# Mutating a helical minibinder against MraZ

The target was the transcriptional regulator MraZ from Candidatus Sneabacter namystus. The site was a largely helical surface bordered by strands and loops, with hydrophobic side chains lying among charged ones.

Target sequence: MLQNLFLSTYTNSIDKKGRISVPANFRNMINKESQHLIACPSIKNSCVEVYDDVRLETISNAVKALPPYSAERDAFETVIMGEATMLSIDGEGRVILPKHFLQYAKINTKATFIGKGTTFEIWNPDELNAYMSKAKQIAKKNLSILKNT

Starting binder sequence: SKAELIEAFRTSMENQTKVAESKLNKMLEAGAEGNAEAYDWHRKFLLSFLERMGEDIDEFDRQMRE

This is the structural model for those sequences.
């Protein structure tokens, strides 16, 4: 039995205010009395990354260790520190996603939660499917190259 | 060179100012929504970030005096 890990995929509807239920399995991994959800637009993909305060602190410390005034430090501060937003979970296990996160991730009436172990992501379902199809294609192409040697 | 250091610092401070403004806006939005937990979270984040800006200013001053 895996504890404190976000696993699997769940698709839920989102209302006009941007409110969406957090999957029960994901809620069970979050101690609602002592932990908060932190959300940020993903650097890698058109999705929303979600983590807890512990992981954000780890990222913040890594960013602080970068050279002062470096372009790398500025970039991470802009896309992570500047955009990091605390999401409150209501009494029915729902969060409200900010409009600019919905626009960034192209989320309309449905969103897919995908577990990544210590974090999870929230995606437009079609964008996630396209991403997964592309990743599978790349993997198959690379295997074909290896088979031809 | 000192010219490269000055330009790097100017660029970084302009970026940090934009980040601080973003955190302030999130704090104020949370306050307008009556979300005290989010307000306090963003307020603490903003204060910590402003302290870092001050540390960067102190480090710049040290490097310029060398």
């Amino acid at each position: 039995m895996l504890q404190n890990l976000f696993l699997s995929t769940y698709t839920n509807s989102i209302d006009k205010k941007g409110r969406i239920s957090v999957p029960a399995n994901f809620r069970n991994m979050i101690n609602k009395e002592s932990q908060h959800l932190i959300a940020c637009p993903s650097i890698k993909n058109s999705c929303v990354e979600v983590y807890d305060d512990v992981r954000l602190e780890t990222i913040s410390n890594a960013v602080k260790a970068l050279p002062p005034y470096s372009a790398e430090r500025d970039a991470f501060e802009t896309v992570i520190m500047g955009e990091a937003t605390m999401l409150s979970i209501d009494g029915e296990g729902r969060v409200i996603l900010p409009k600019h996160f919905l626009q960034y991730a192209k989320i309309n009436t449905k969103a897919t939660f995908i577990g990544k172990g210590t974090t999870f992501e929230i995606w437009n379902p079609d964008e996630l499917n396209a991403y997964m199809s592309k990743a599978k294609q790349i993997a198959k192409k690379n295997l074909s190259i290896l088979k031809n040697t | 060179s000192k010219a490269e250091l000055i330009e790097a610092f100017r660029t970084s401070m302009e970026n940090q100012t934009k980040v601080a403004e973003s955190k302030l806006n999130k704090m104020l939005e949370a306050g307008a929504e009556g979300n005290a937990e989010a307000y306090d979270w963003h307020r603490k984040f903003l204060l910590s970030f402003l302290e870092r800006m001050g540390e960067d200013i102190d480090e710049f001053d040290r490097q310029m005096r060398e």

All structures and binding effects described here were predicted by computation, and none was measured.

The 66-residue binder laid two helices across the site. Its L5, F9 and S12 gathered around target Y69 at one end, F45 and F49 met target L56, E77 and M81 in the middle, and E37, W41 and H42 reached target M86 at the other end. Each candidate was made from, and compared with, the parent sequence, meaning the best design at that point. Residues belong to the binder unless marked as the target's.

## 1. E37G

The sequence containing E37G was predicted to bind the target far more loosely. E37, early in helix 2, had hydrogen-bonded to target H36 and rested against target H36 and M86. The candidate had no reliable bound structure. Glycine removes the side chain and tends to loosen a helix, and either effect may have contributed.

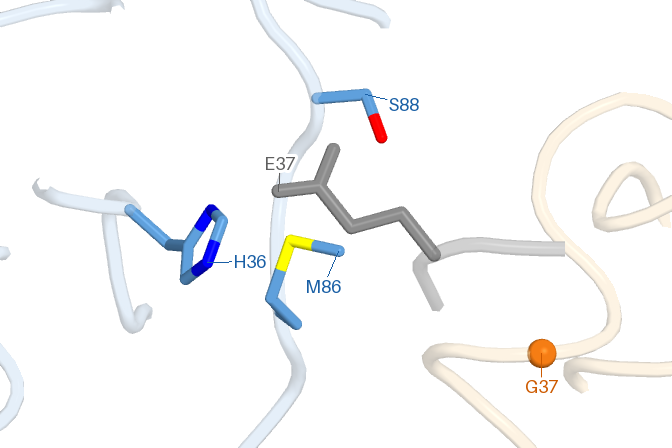
E37G overlaid on the parent's pose near target H36, M86 and S88, with the old side chain in gray, the new residue in orange and target residues in blue. These views use one predicted model apiece and draw its polar contacts as dashes; the text goes by what most predictions agree on, which may be fewer bonds.

## 2. I57A

Once I57A was introduced, the modelled interaction with the target strengthened. Neither isoleucine nor alanine at this helix 2 position kept steady contact with MraZ, although R52 gained packing against target K64. The smaller side chain may have let the helices settle differently, but direct contacts did not explain the gain. I57A was carried forward.

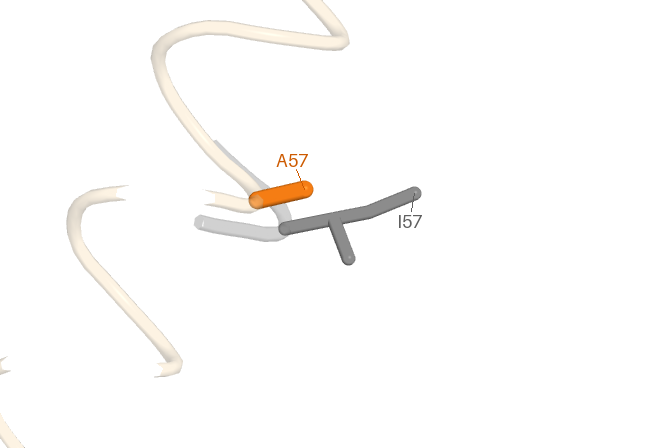
I57A, with no target residue near enough to be drawn.

## 3. S12H

In the presence of S12H, predicted binding appeared diminished. Like serine, histidine at this helix 1 position lay against target Y69 and hydrogen-bonded to target D74. H42 gained contact with target T85, while D56 lost its packing against target Y69, so the larger ring may have disturbed the fit around that tyrosine. The parent sequence was kept.

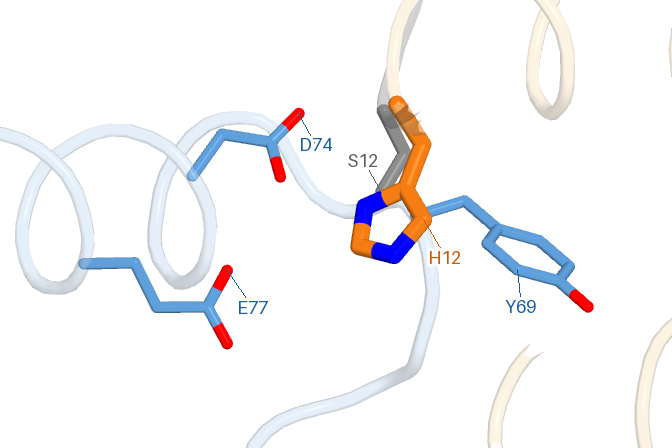
S12H beside target Y69, D74 and E77.

## 4. R52L

With R52L applied, binding was expected to be greatly reduced. R52 in helix 2 had leaned on target K64 and formed a salt bridge with target E77, despite the nearby positive charge of target R73. The candidate could not be placed with confidence, perhaps because leucine lacks both the reach and the polar tip of arginine. R52 was retained.

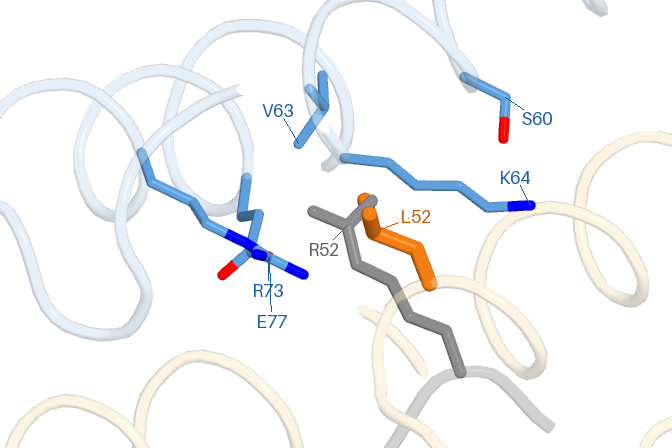
R52L among target S60, V63, K64, R73 and E77.

## 5. F49H

The sequence containing F49H bound the target more loosely in the model. F49 in helix 2 had packed against target E77, which histidine only grazed. V19 also lost contact with target M81, and new contacts from Q16 and H42 did not compensate. A hydrophobic ring seemed to suit this central position better than a polar one, and F49 stayed.

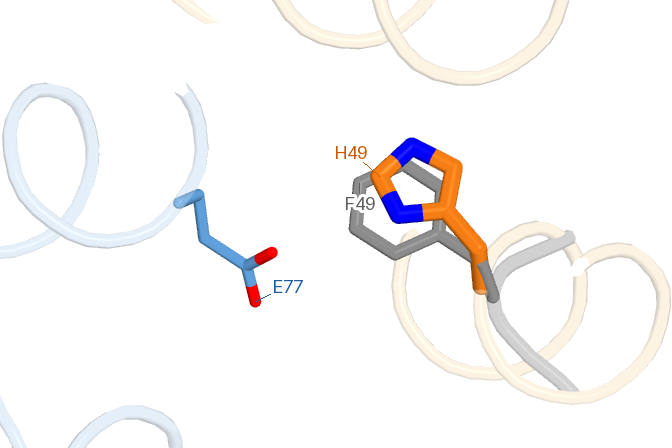
F49H next to target E77.

## 6. F9T+E55Y

Once F9T+E55Y was introduced, the predicted interaction weakened sharply. F9 in helix 1 had lain against target Y69, and E55 in helix 2 had formed a salt bridge with target K64. No dependable binding arrangement emerged. Because the ring and the charge were removed together, their costs could not be separated, and both mutations were dropped.

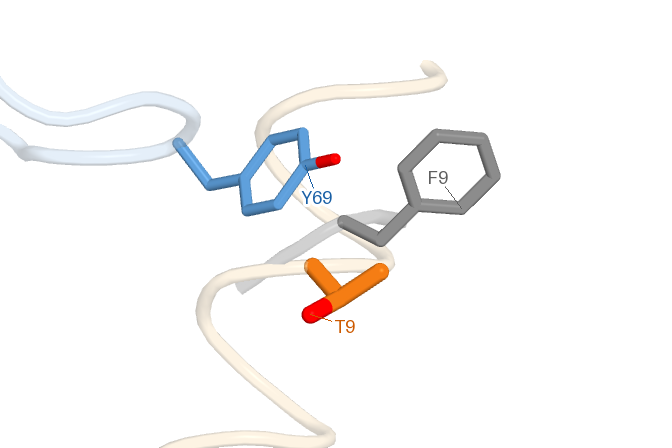
F9T superimposed on the parent's pose beside target Y69.

## 7. E55R

In the presence of E55R, computed binding appeared greatly diminished. The salt bridge to target K64 disappeared, and arginine found no lasting partner. R52 shifted its packing from target K64 to target R73, and N15 lost its packing against target D74. Replacing an attractive charge pair with two positive charges was the likely cause, and E55 was kept.

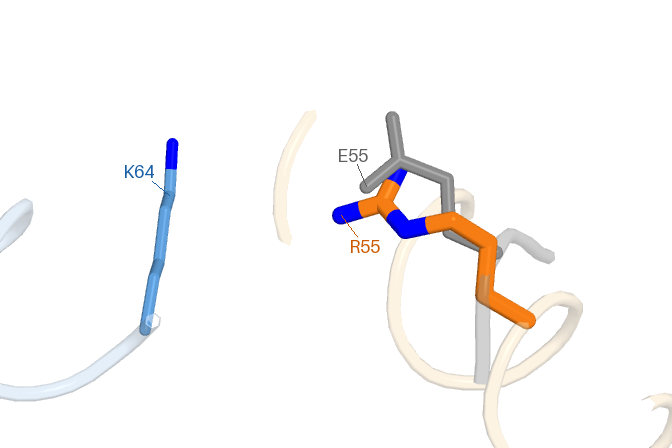
E55R near target K64.

## 8. Q16Y

With Q16Y applied, binding was predicted to be reduced. Q16 in helix 1 had only brushed target E77, and tyrosine made similarly faint contact with target R73. H42 gained packing against target T85 and F60 against target Y69, but V19 lost target M81. The bulky ring may have disturbed central packing while adding little itself. It was not adopted.

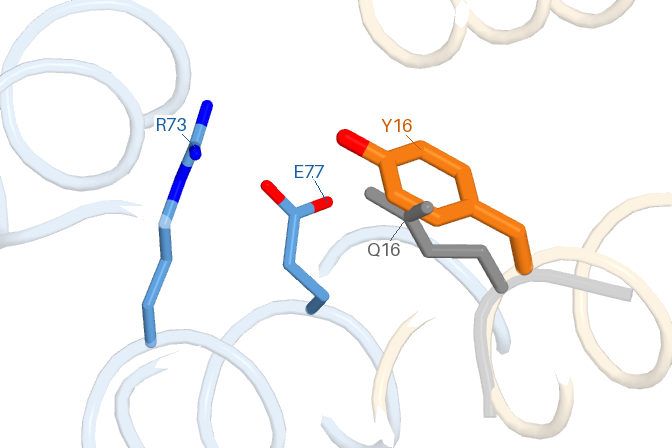
Q16Y with target R73 and E77.

## 9. N15H+V19K

The sequence containing N15H+V19K was computed to bind far more loosely. On helix 1, N15 had rested against target D74, and V19 against target E77 and M81. The candidate gave no trustworthy complex. Pushing a charged lysine against methionine could have been costly, but neither mutation was tested alone. The parent sequence stood.

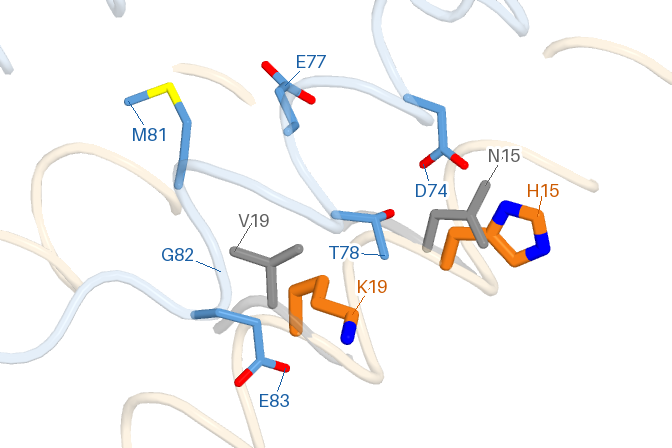
N15H+V19K facing target D74, E77, T78, M81, G82 and E83.

## 10. S12Y+K23H

Once S12Y+K23H was introduced into helix 1, the modelled interaction weakened greatly. Y12 stayed against target Y69 but hydrogen-bonded to target R73 and E77 instead of target D74. K23 had bonded to the backbone of target M81 and A84, whereas H23 kept only the first bond and rested against target A84.

On helix 2, H42 moved its packing from target M86 to target T85, F45 lost target L56, and F49 lost target E77. This suggested a broad shift in fit, attributable to neither mutation alone. Both were discarded.

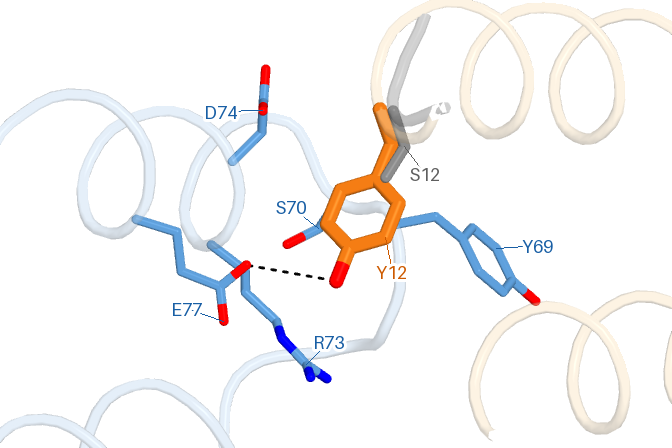
S12Y among target Y69, S70, R73, D74 and E77.

## 11. E55M+Q63L

In the presence of E55M+Q63L, predicted binding appeared much diminished, and the binder's placement became uncertain. Methionine could not replace the salt bridge from E55 to target K64, while Q63, late in helix 2, had only skimmed target Y69. The result with E55R made the lost charge the likelier cause, though Q63L could have contributed. Neither was kept.

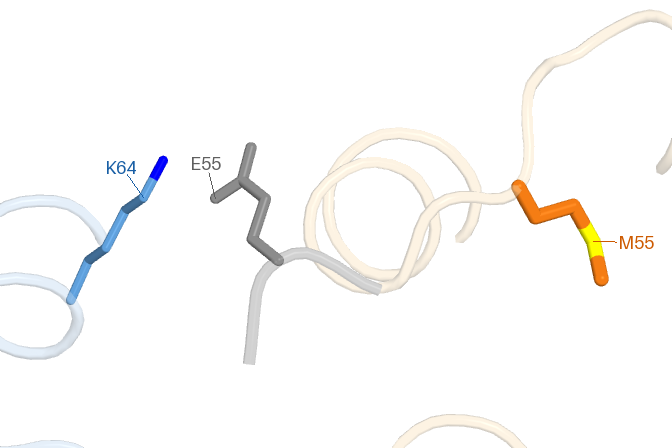
E55M overlaid on the parent's pose near target K64.

## 12. F9W

With F9W applied, binding was expected to be reduced. Tryptophan packed against target Y69 as phenylalanine had. As with S12H, H42 gained target T85 while D56 lost its packing against target Y69, hinting that extra bulk fitted poorly around this tyrosine. F9 remained.

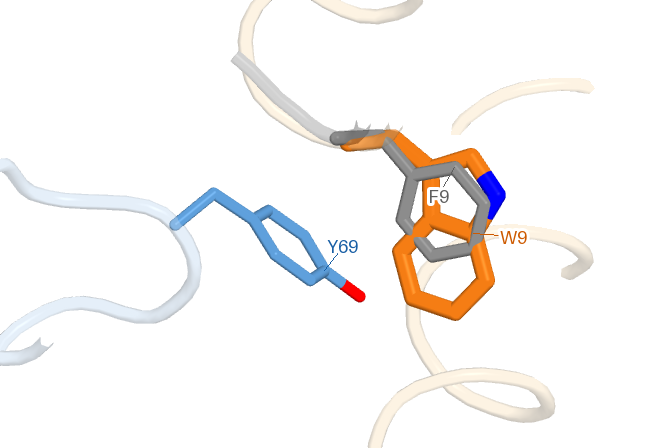
F9W beside target Y69.

## 13. K23Q

The sequence containing K23Q was predicted to bind the target more tightly. Glutamine preserved both hydrogen bonds to the backbone of target M81 and A84, though it gave up lysine's packing against target G82. S22 now packed there, F49 gained target M81, and H42 moved its packing from target M86 to target T85.

Backbone carbonyls can accept hydrogen bonds from a neutral amide, so glutamine may have done the same job without the cost of partly burying a charge. K23Q joined I57A in the parent sequence.

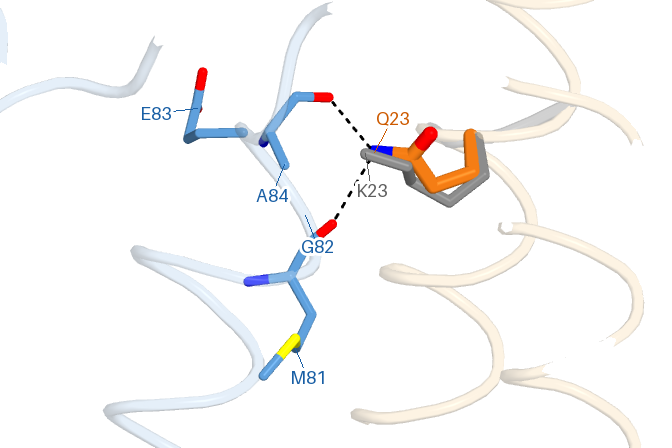
K23Q with target M81, G82, E83 and A84.

## 14. H42Y+F45R

Once H42Y+F45R was introduced into helix 2, the computed interaction weakened severely. Y42 kept the hydrogen bond to the backbone of target M86 and packed against that residue instead of target T85. R45 still touched target L56 and formed a salt bridge with target E57, but lost target M81.

K26 gained bonds to the target backbone, while Q16, V19 and S22 each lost a contact. The new polar contacts apparently could not make up for disrupted packing, although the two mutations' effects were not separated. Neither was retained.

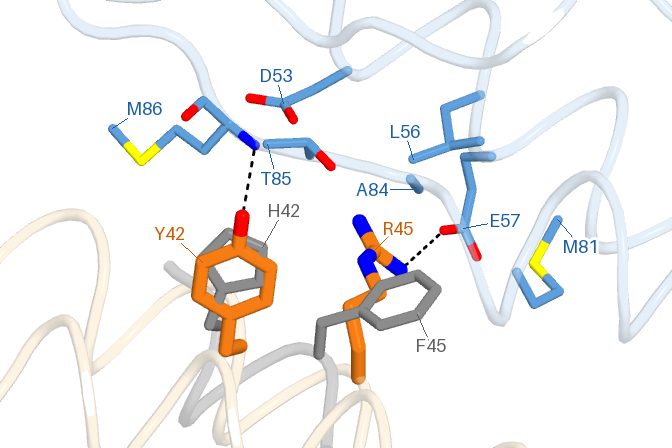
H42Y+F45R among target D53, L56, E57, M81, A84, T85 and M86.

## 15. F49L+R52E

In the presence of F49L+R52E, modelled binding appeared diminished. L49 held on to target M81 but lost target E77. E52 stayed against target K64 and formed a salt bridge with target R73, but gave up arginine's hydrogen bonds to target S60 and brought a negative charge near target E77. Q16 also lost its bond to that glutamate.

With both charges on this patch, the reversal seemed to trade one repulsion for another, though F49L may have shared the cost. The parent sequence was unchanged.

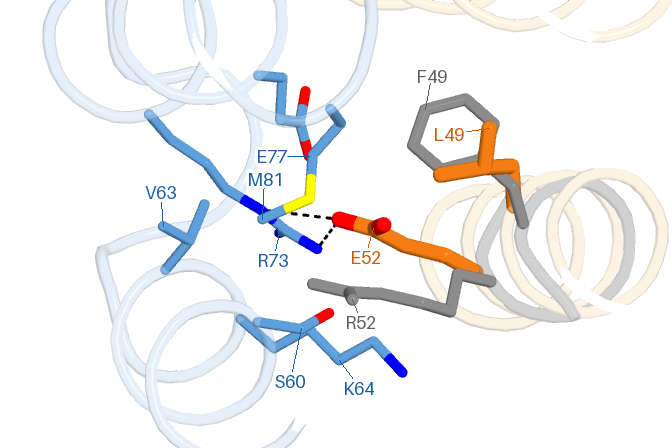
F49L+R52E with target S60, V63, K64, R73, E77 and M81.

## 16. A8W+T11Y

With A8W+T11Y applied to helix 1, predicted binding was reduced. W8 packed against target Y69, which alanine had scarcely reached, while Y11 lost threonine's faint contact with target D74. D56 again lost its packing against target Y69. That was consistent with crowding, but did not single out either mutation, and both were set aside.

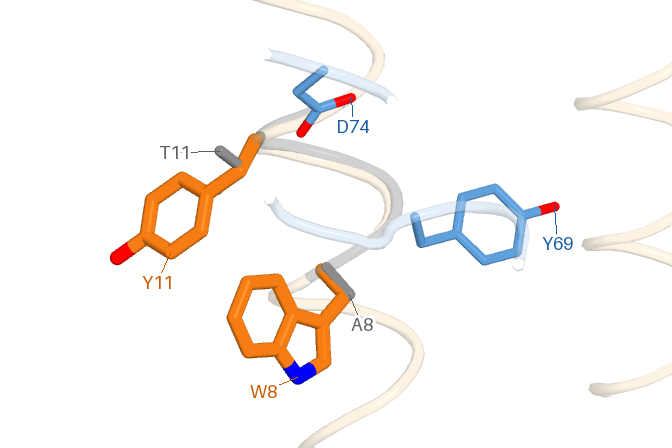
A8W+T11Y near target Y69 and D74.

## 17. N15K+Q63R

The sequence containing N15K+Q63R bound the target more tightly in the model. K15 stayed against target D74 but lost asparagine's hydrogen bonds to that residue's backbone and to target T78. R63 lightly touched target P68 as well as target Y69, and V19 lost contact with target E77.

These contacts did not explain the gain. Lysine may have been attracted to the acidic target D74 and E77, but no salt bridge appeared and neither mutation was isolated. Both entered the parent sequence.

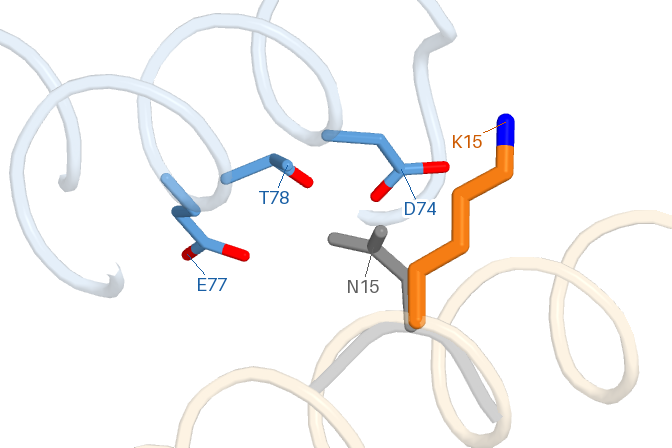
N15K beside target D74, E77 and T78.

## 18. A38G

Once A38G was introduced, the predicted interaction persisted essentially unaltered. A38, early in helix 2, had rested against target M86, and glycine made only glancing contact. The methyl group seemed to contribute little, but its removal offered no clear advantage, so A38 stayed.

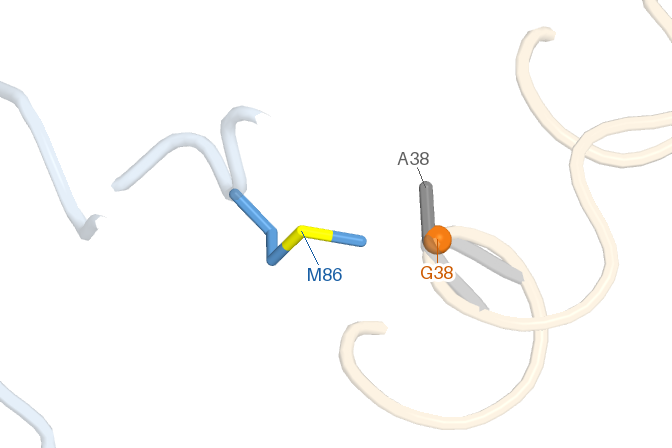
A38G next to target M86.

## 19. F45L

In the presence of F45L, computed binding appeared diminished. F45 had spanned target L56 and M81, whereas leucine only grazed target M81 and A84. Q16 lost its hydrogen bond to target E77, although D56 was relieved of its closeness to that like charge. Leucine was probably too small to fill the ring's place, and F45 was kept.

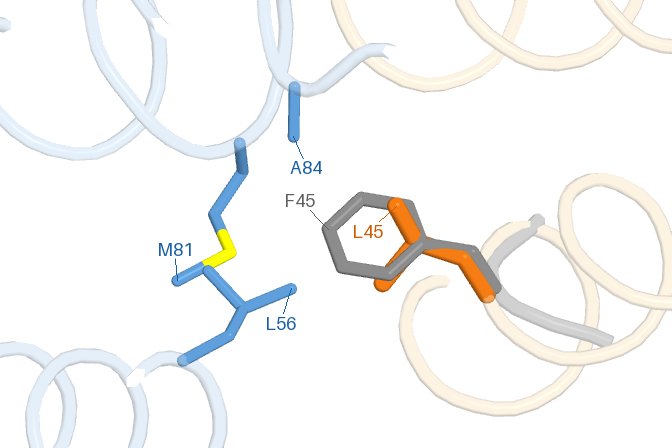
F45L with target L56, M81 and A84.

## The resulting design

The best design carried N15K+K23Q+I57A+Q63R. It was predicted to bind far better than the starting binder, and its interface was modelled with confidence.

Final binder sequence: SKAELIEAFRTSMEKQTKVAESQLNKMLEAGAEGNAEAYDWHRKFLLSFLERMGEDADEFDRRMRE

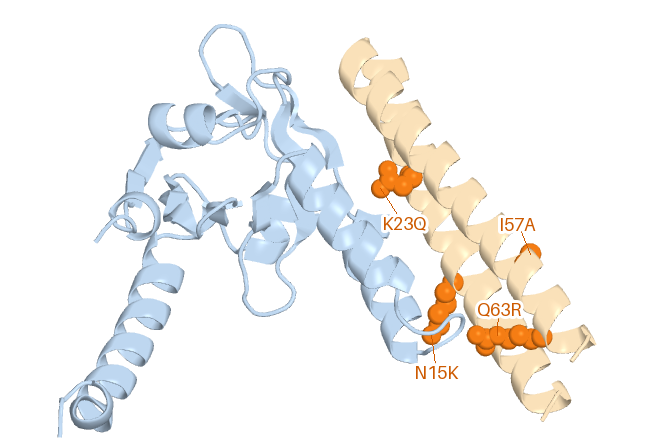
The whole final complex, with the target in pale blue, the binder in pale orange and the side chains of N15K, K23Q, I57A and Q63R as orange spheres.

## What MraZ wanted from a binder

The predictions favored a hydrophobic centre, with F45 across target L56 and M81, supported by F49 and V19. Phenylalanine did better than leucine at 45 and histidine at 49. Nearby, W41 covered target H36, I38, L56 and M86, although it was never varied. At the other end, target Y69 was best served by phenylalanine at 9 and a small hydrogen-bonding serine at 12.

Among polar positions, the predictions favored neutral glutamine at 23 for the backbone of target M81 and A84, an acid at 55 opposite target K64, and arginine at 52 reaching target S60 and E77. Lysine at 15 and arginine at 63 were supported only as a pair. Alanine at 57 helped without steady target contact, so positions outside the interface also mattered.

The predictions argued against adding bulk around target Y69 or at 16, replacing the central phenylalanines, and removing or reversing the charges at 52 and 55. Glycine was tolerated at 38 but strongly disfavored in place of E37. Candidates that gained a salt bridge while giving up central packing were still predicted to bind more weakly.